The target was a STAS domain-containing protein from Maricaulis.

Target sequence: MHRATDVEKSVTRVRFTGVWTMDEFEPNKAMLAELESAAPACVEYDLTNVPAINSAGIGMLILANDRFSKAGIAFQITGATGAVAQILDVAKIRDLITIV

Starting antibody Fv, with heavy and light chains each numbered sequentially: VH: QVQLVQSGAEVKKPGSSVKVSCKASGGSLSLFLIGWVRQAPGQGLEWVGSVIPSLDTINYARKFQGRVTITADKSSNIAYMELTSLRFEDTAVYYCARDDSLTVVNGKIYPSGALGVWGQGTTVTVSS VL: QSALTQPPSASGSPGQSVTISCTGTYNDDERYDDVSWYQQHAGKVPKLMIFEDSRRPSGVPDRFSGSKSGNTASLTVSGLQAEDEADYYCSSYSSNTNRFVFGGGTKLTVL

All structures and binding outcomes here were predicted by computation, and none was measured.

The first design, heavy Val104Met + Ser112Glu, ranked far lower than the starting antibody, which remained the baseline. In CDR-H3, Val104 had made backbone hydrogen bonds with target Arg15 and Thr17 and nestled against target Phe16 and Met31, while Ser112 had no lasting contact. No reliable complex emerged, so neither edit could be singled out.

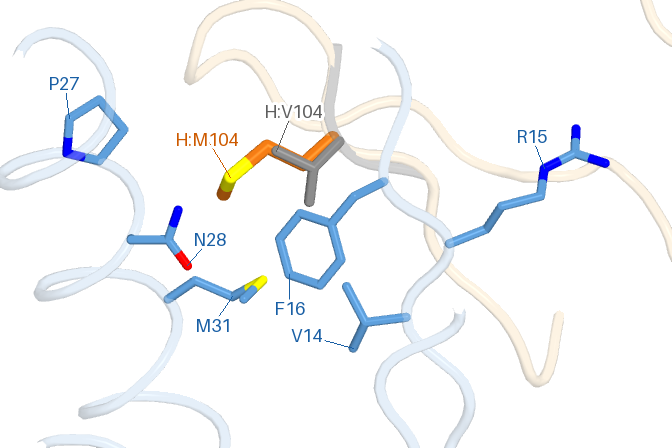
Heavy Val104Met, with the old side chain gray, the new one orange and target residues, including Phe16 and Met31, blue. In every panel, a dashed line is a polar contact in that particular model; only those that persist from model to model count as bonds in the text.

Heavy Phe32Ile + Gly107Arg was expected to be a much weaker binder. Phe32, in CDR-H1, had rested on target Thr12, and Gly107 had grazed target Glu24 and Pro27. The new binding mode was uncertain, but losing the aromatic ring or glycine's flexibility may have mattered.

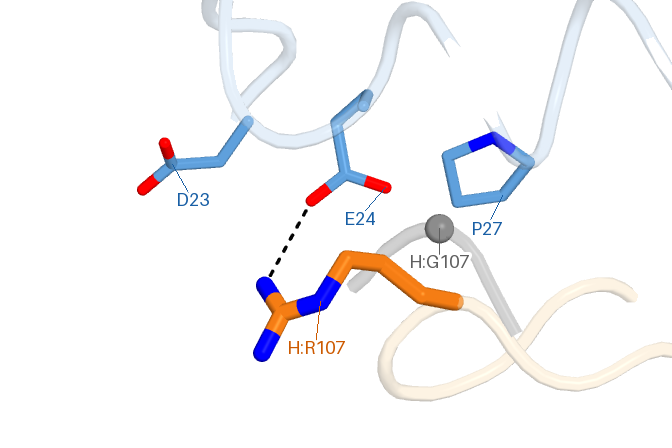
Heavy Gly107Arg with target Asp23, Glu24 and Pro27.

Heavy Ser101Leu + light Asp34Tyr also ranked far lower. Heavy Ser101 had lain against target Arg13, and light Asp34 had formed a salt bridge with target Arg15. Neutral tyrosine cannot replace that charge pairing, a plausible cost, though the antibody could not be placed reliably.

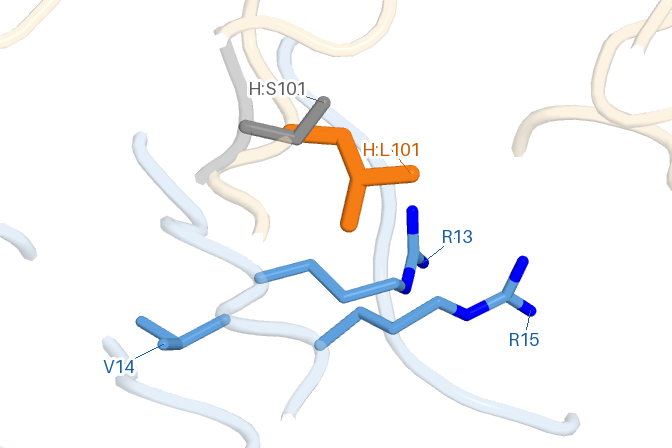
Heavy Ser101Leu with target Arg13, Val14 and Arg15.

Much weaker binding was predicted for heavy Leu102Phe + Thr103Phe. Leu102 had paired its backbone with target Arg13 and Arg15 while touching target Val14, and Thr103 had hydrogen-bonded to that same Arg15. Two bulky rings may have crowded this strand pairing, although no dependable structure showed it.

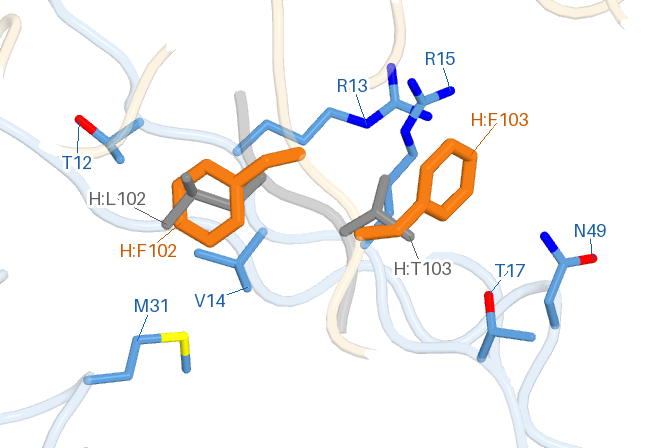
Heavy Leu102Phe + Thr103Phe with target Arg13, Val14, Arg15 and Met31.

Heavy Leu31Ile + Ile109Leu ranked lower than the baseline. Both positions had leaned on a target helix, heavy Leu31 against its Glu34 and Leu35, and heavy Ile109 against its Met31. The edits preserved size and hydrophobicity yet left the complex uncertain, suggesting that side-chain branching mattered.

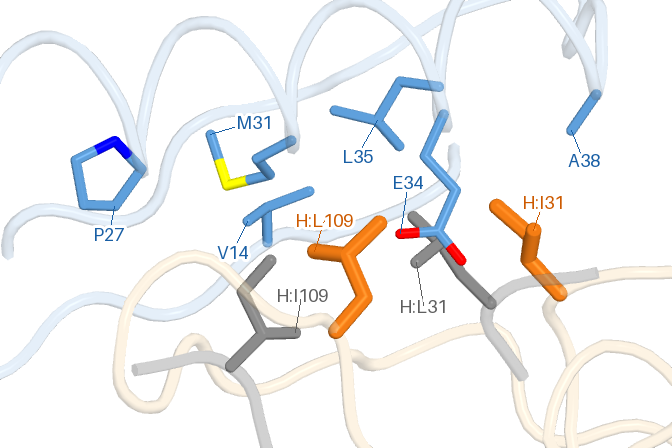
Heavy Leu31Ile + Ile109Leu with target Met31, Glu34 and Leu35.

With heavy Leu102Phe + Gly107Leu, the design was expected to be a far weaker binder. The edits enlarged the residue touching target Val14 and added a side chain near target Glu24 and Pro27. Either could have disturbed CDR-H3, and no trustworthy arrangement was found.

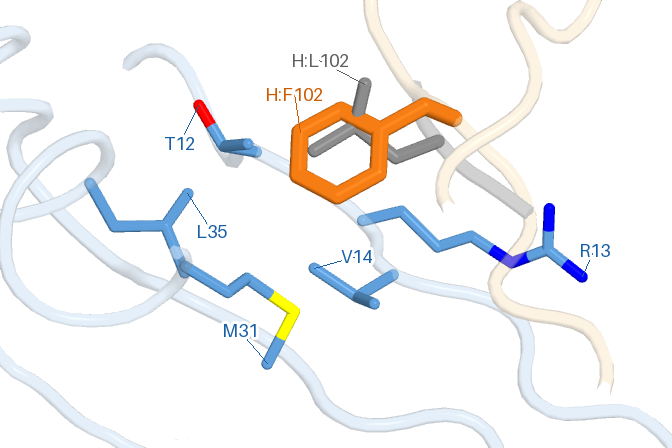
Heavy Leu102Phe with target Val14, Met31 and Leu35.

Heavy Ser54Met + Asn106Ser ranked about level with the baseline and was not kept. In CDR-H2, Met54 settled against target Glu34, which serine had only brushed, while Ser106 stayed at the fringe of target Thr17 and Glu24. Nearby CDR-H1 contacts shuffled, with no apparent net benefit.

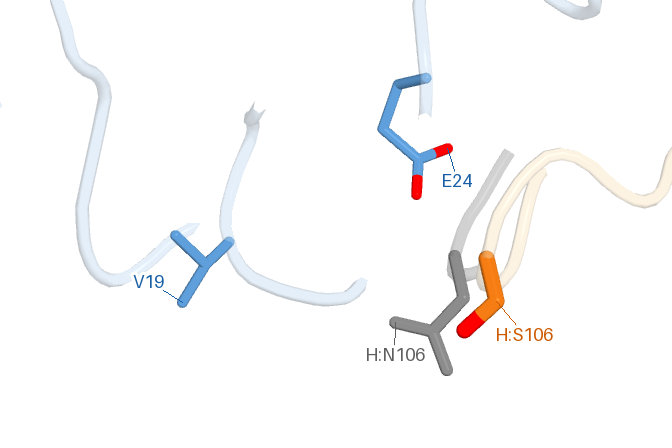
Heavy Asn106Ser with target Val19 and Glu24.

Heavy Leu102Ile + Ala114Asp was expected to be a much stronger binder and became the baseline. Ile102 kept leucine's backbone bonds and its contact with target Val14, while Asp114 formed a salt bridge with target Arg15 where alanine had no steady partner. The antibody shifted: heavy Asp100 gained a salt bridge and heavy Ser101 a hydrogen bond to that arginine, and the heavy Gly26 backbone bonded to target Ser10. In exchange, heavy Ser28, Ser30 and Thr103 lost their respective contacts with target Ala38, Glu34 and Arg15. Added negative charge around the arginine and isoleucine's preference for strands may both have helped, but their effects were not separated.

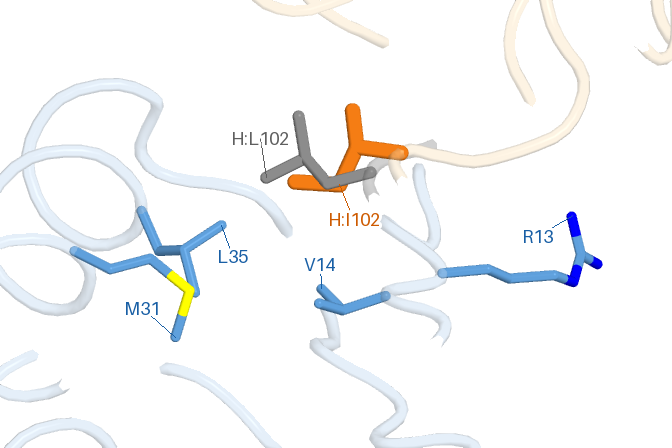
Heavy Leu102Ile with target Arg13, Val14, Met31 and Leu35.

Against this baseline, heavy Leu31Trp + Val104Met ranked lower. Trp31 traded contact with target Leu35 for packing and a hydrogen bond at target Glu34. Met104 kept the backbone bonds and reached target Pro27 but left target Val14, and heavy Ile109 lost target Met31. The new contacts apparently did not repay the lost hydrophobic ones.

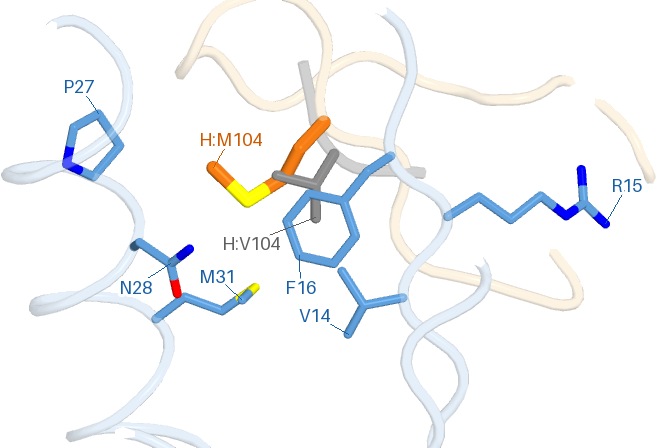
Heavy Val104Met with target Val14, Phe16, Pro27 and Met31.

Heavy Ser28Leu + Val104Met was predicted to bind much more weakly. Leu28 reached target Ala38, where serine had no stable contact. Met104 again exchanged target Val14 for Pro27, and heavy Ile109 again lost target Met31. The repetition suggested that the longer methionine disrupted local packing.

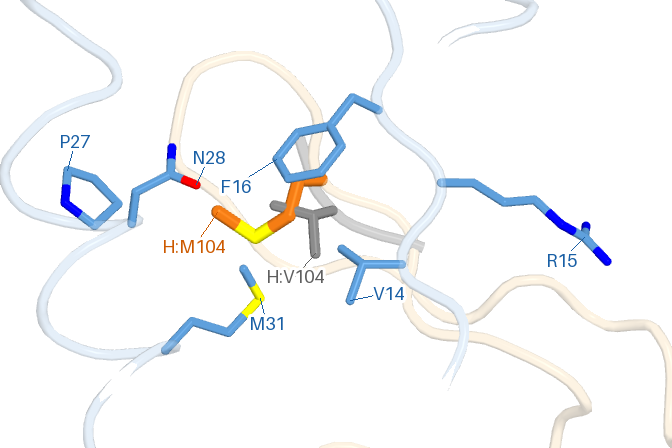
Heavy Val104Met with target Val14, Arg15, Phe16 and Pro27.

Heavy Gly107Gln + Ser112Glu fell far lower in rank. Gly107 had skimmed target Pro27, Asn28 and Met31, and Ser112 had just reached target Arg15. An acid near that arginine was evidently no guarantee of improvement, though without a credible complex the cause stayed unclear.

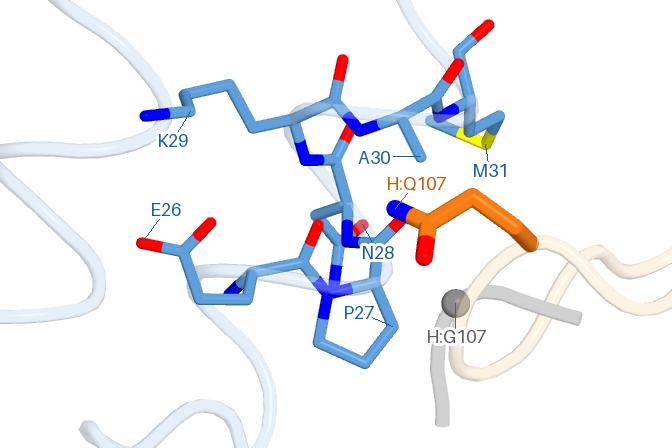
Heavy Gly107Gln laid onto the baseline's pose, with target Pro27, Asn28 and Met31.

Heavy Ser28Leu + Asp99Glu ranked higher, and both edits joined the baseline. Leu28 again supplied a hydrophobic contact with target Ala38, whereas neither acid at heavy 99 steadily touched the target. Hydrogen bonds appeared from heavy Ser54, Thr103 and Asn106 to target Glu34, Arg15 and Thr17, respectively. Heavy Asp100 and Ser101 lost their polar links to target Arg15, and heavy Val104 lost target Val14. The gain could have come from leucine, an indirect effect of glutamate on the loop, or both.

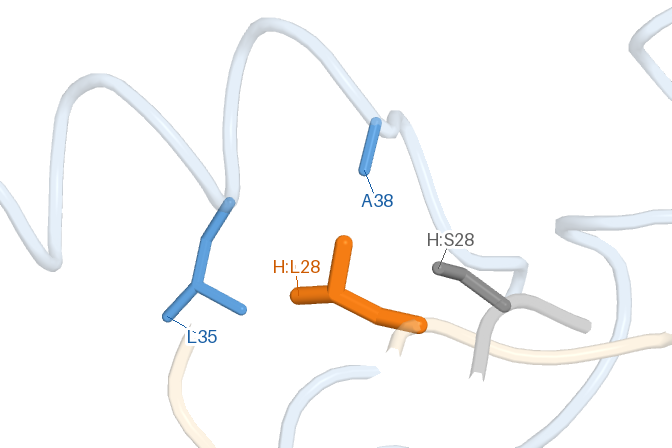
Heavy Ser28Leu with target Leu35 and Ala38.

Heavy Ile102Phe + Val105Thr was expected to be a far weaker binder. Phe102 kept the strand pairing and additionally touched target Met31, while Thr105 replaced packing on target Thr17 with a hydrogen bond. Heavy Ser101 regained its bond to target Arg15, but the newly acquired bonds from heavy Ser54, Thr103 and Asn106 vanished. Accommodating the ring may have strained the wider interface.

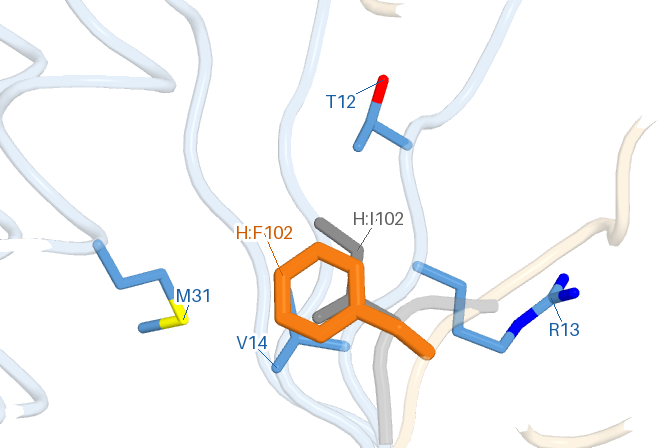
Heavy Ile102Phe with target Thr12, Arg13, Val14 and Met31.

Light Tyr32Val + Arg55Ser ranked much lower. Neither residue at light 32 made a lasting target contact, but Arg55, in CDR-L2, had formed a salt bridge with target Asp46 and lain against target Thr48. Short, neutral serine did neither, and light Glu52 lost its hydrogen bond to target Asn49. These losses offered the likeliest explanation.

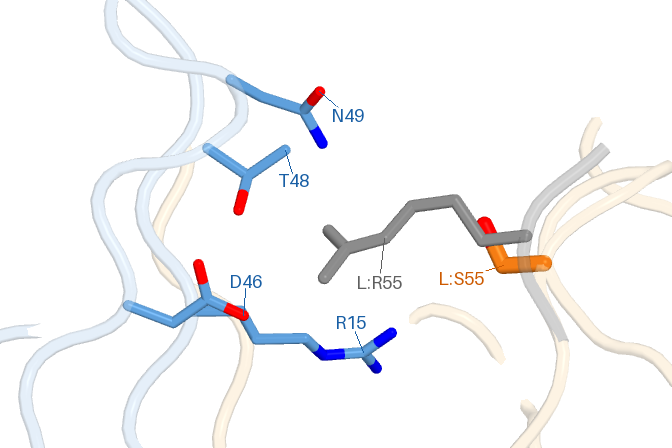
Light Arg55Ser with target Arg15, Asp46, Thr48 and Asn49.

For heavy Gly26Leu + Val104His, the prediction was much weaker binding. Leu26 lost glycine's backbone bond to target Ser10. His104 retained the strand pairing and contact with target Phe16, and the heavy Gly107 backbone gained a bond to target Glu24. The lost bond or a polar ring in hydrophobic surroundings could have been responsible.

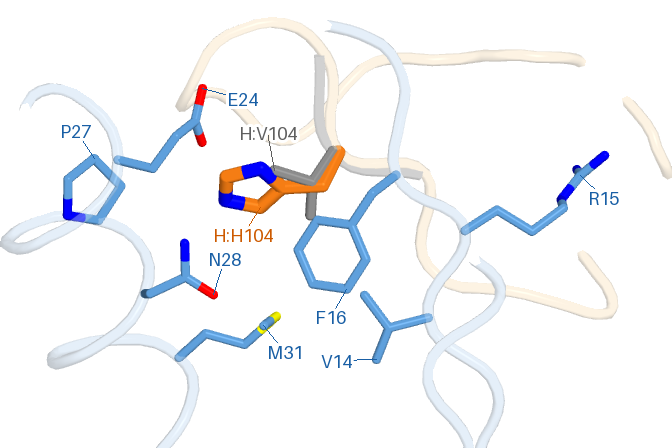
Heavy Val104His with target Val14, Phe16, Glu24 and Met31.

Heavy Ser54Asn + Gly107Ser ranked far lower than the baseline. Asn54 lost serine's hydrogen bond to target Glu34, and Ser107 lost glycine's faint touch on target Glu24. Bonds from heavy Asn106 to target Thr17 and light Glu52 to target Asn49 also disappeared, suggesting effects beyond the edited sites.

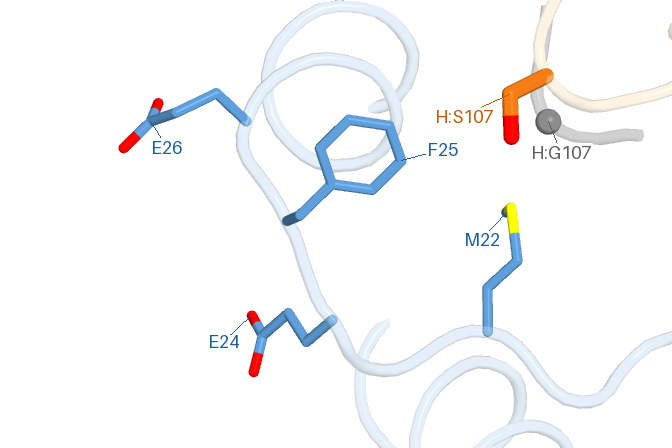
Heavy Gly107Ser with target Met22, Glu24, Phe25 and Glu26.

The best design overall carried heavy Ser28Leu + Asp99Glu + Leu102Ile + Ala114Asp. It had a confidently modelled interface and was expected to be a much stronger binder than the starting antibody.

Final sequence: VH: QVQLVQSGAEVKKPGSSVKVSCKASGGLLSLFLIGWVRQAPGQGLEWVGSVIPSLDTINYARKFQGRVTITADKSSNIAYMELTSLRFEDTAVYYCAREDSITVVNGKIYPSGDLGVWGQGTTVTVSS VL: QSALTQPPSASGSPGQSVTISCTGTYNDDERYDDVSWYQQHAGKVPKLMIFEDSRRPSGVPDRFSGSKSGNTASLTVSGLQAEDEADYYCSSYSSNTNRFVFGGGTKLTVL

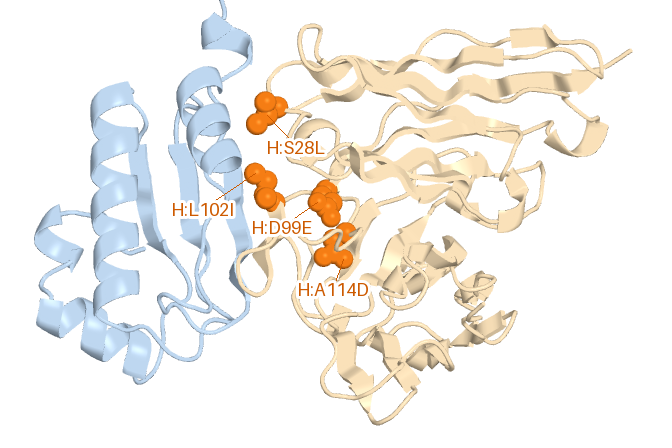
The final complex, with the target pale blue, the antibody pale orange and the side chains that differ from the start as orange spheres.

The predictions favored a CDR-H3 whose backbone paired with target Arg13, Arg15 and Thr17 through heavy 102, 104 and 106, with compact, branched hydrophobic side chains at 102 and 104. They favored surrounding target Arg15 with acids at heavy 114 and light 52, hydroxyls at heavy 103 and 112, and the ring of light Phe51, while light Arg55 complemented target Asp46. Along the target helix, the preferred design placed leucines at heavy 28 and 31 and a hydrogen-bonding serine at heavy 54, with heavy Gly26 and Phe32 meeting target Ser10 and Thr12 nearby.

The predictions disfavored phenylalanine at heavy 102, methionine or histidine at heavy 104, glutamate at heavy 112, every tested replacement of heavy Gly107, and removal of light Arg55. Because edits always came in pairs, these preferences remained inferences, best supported where they recurred with different partners.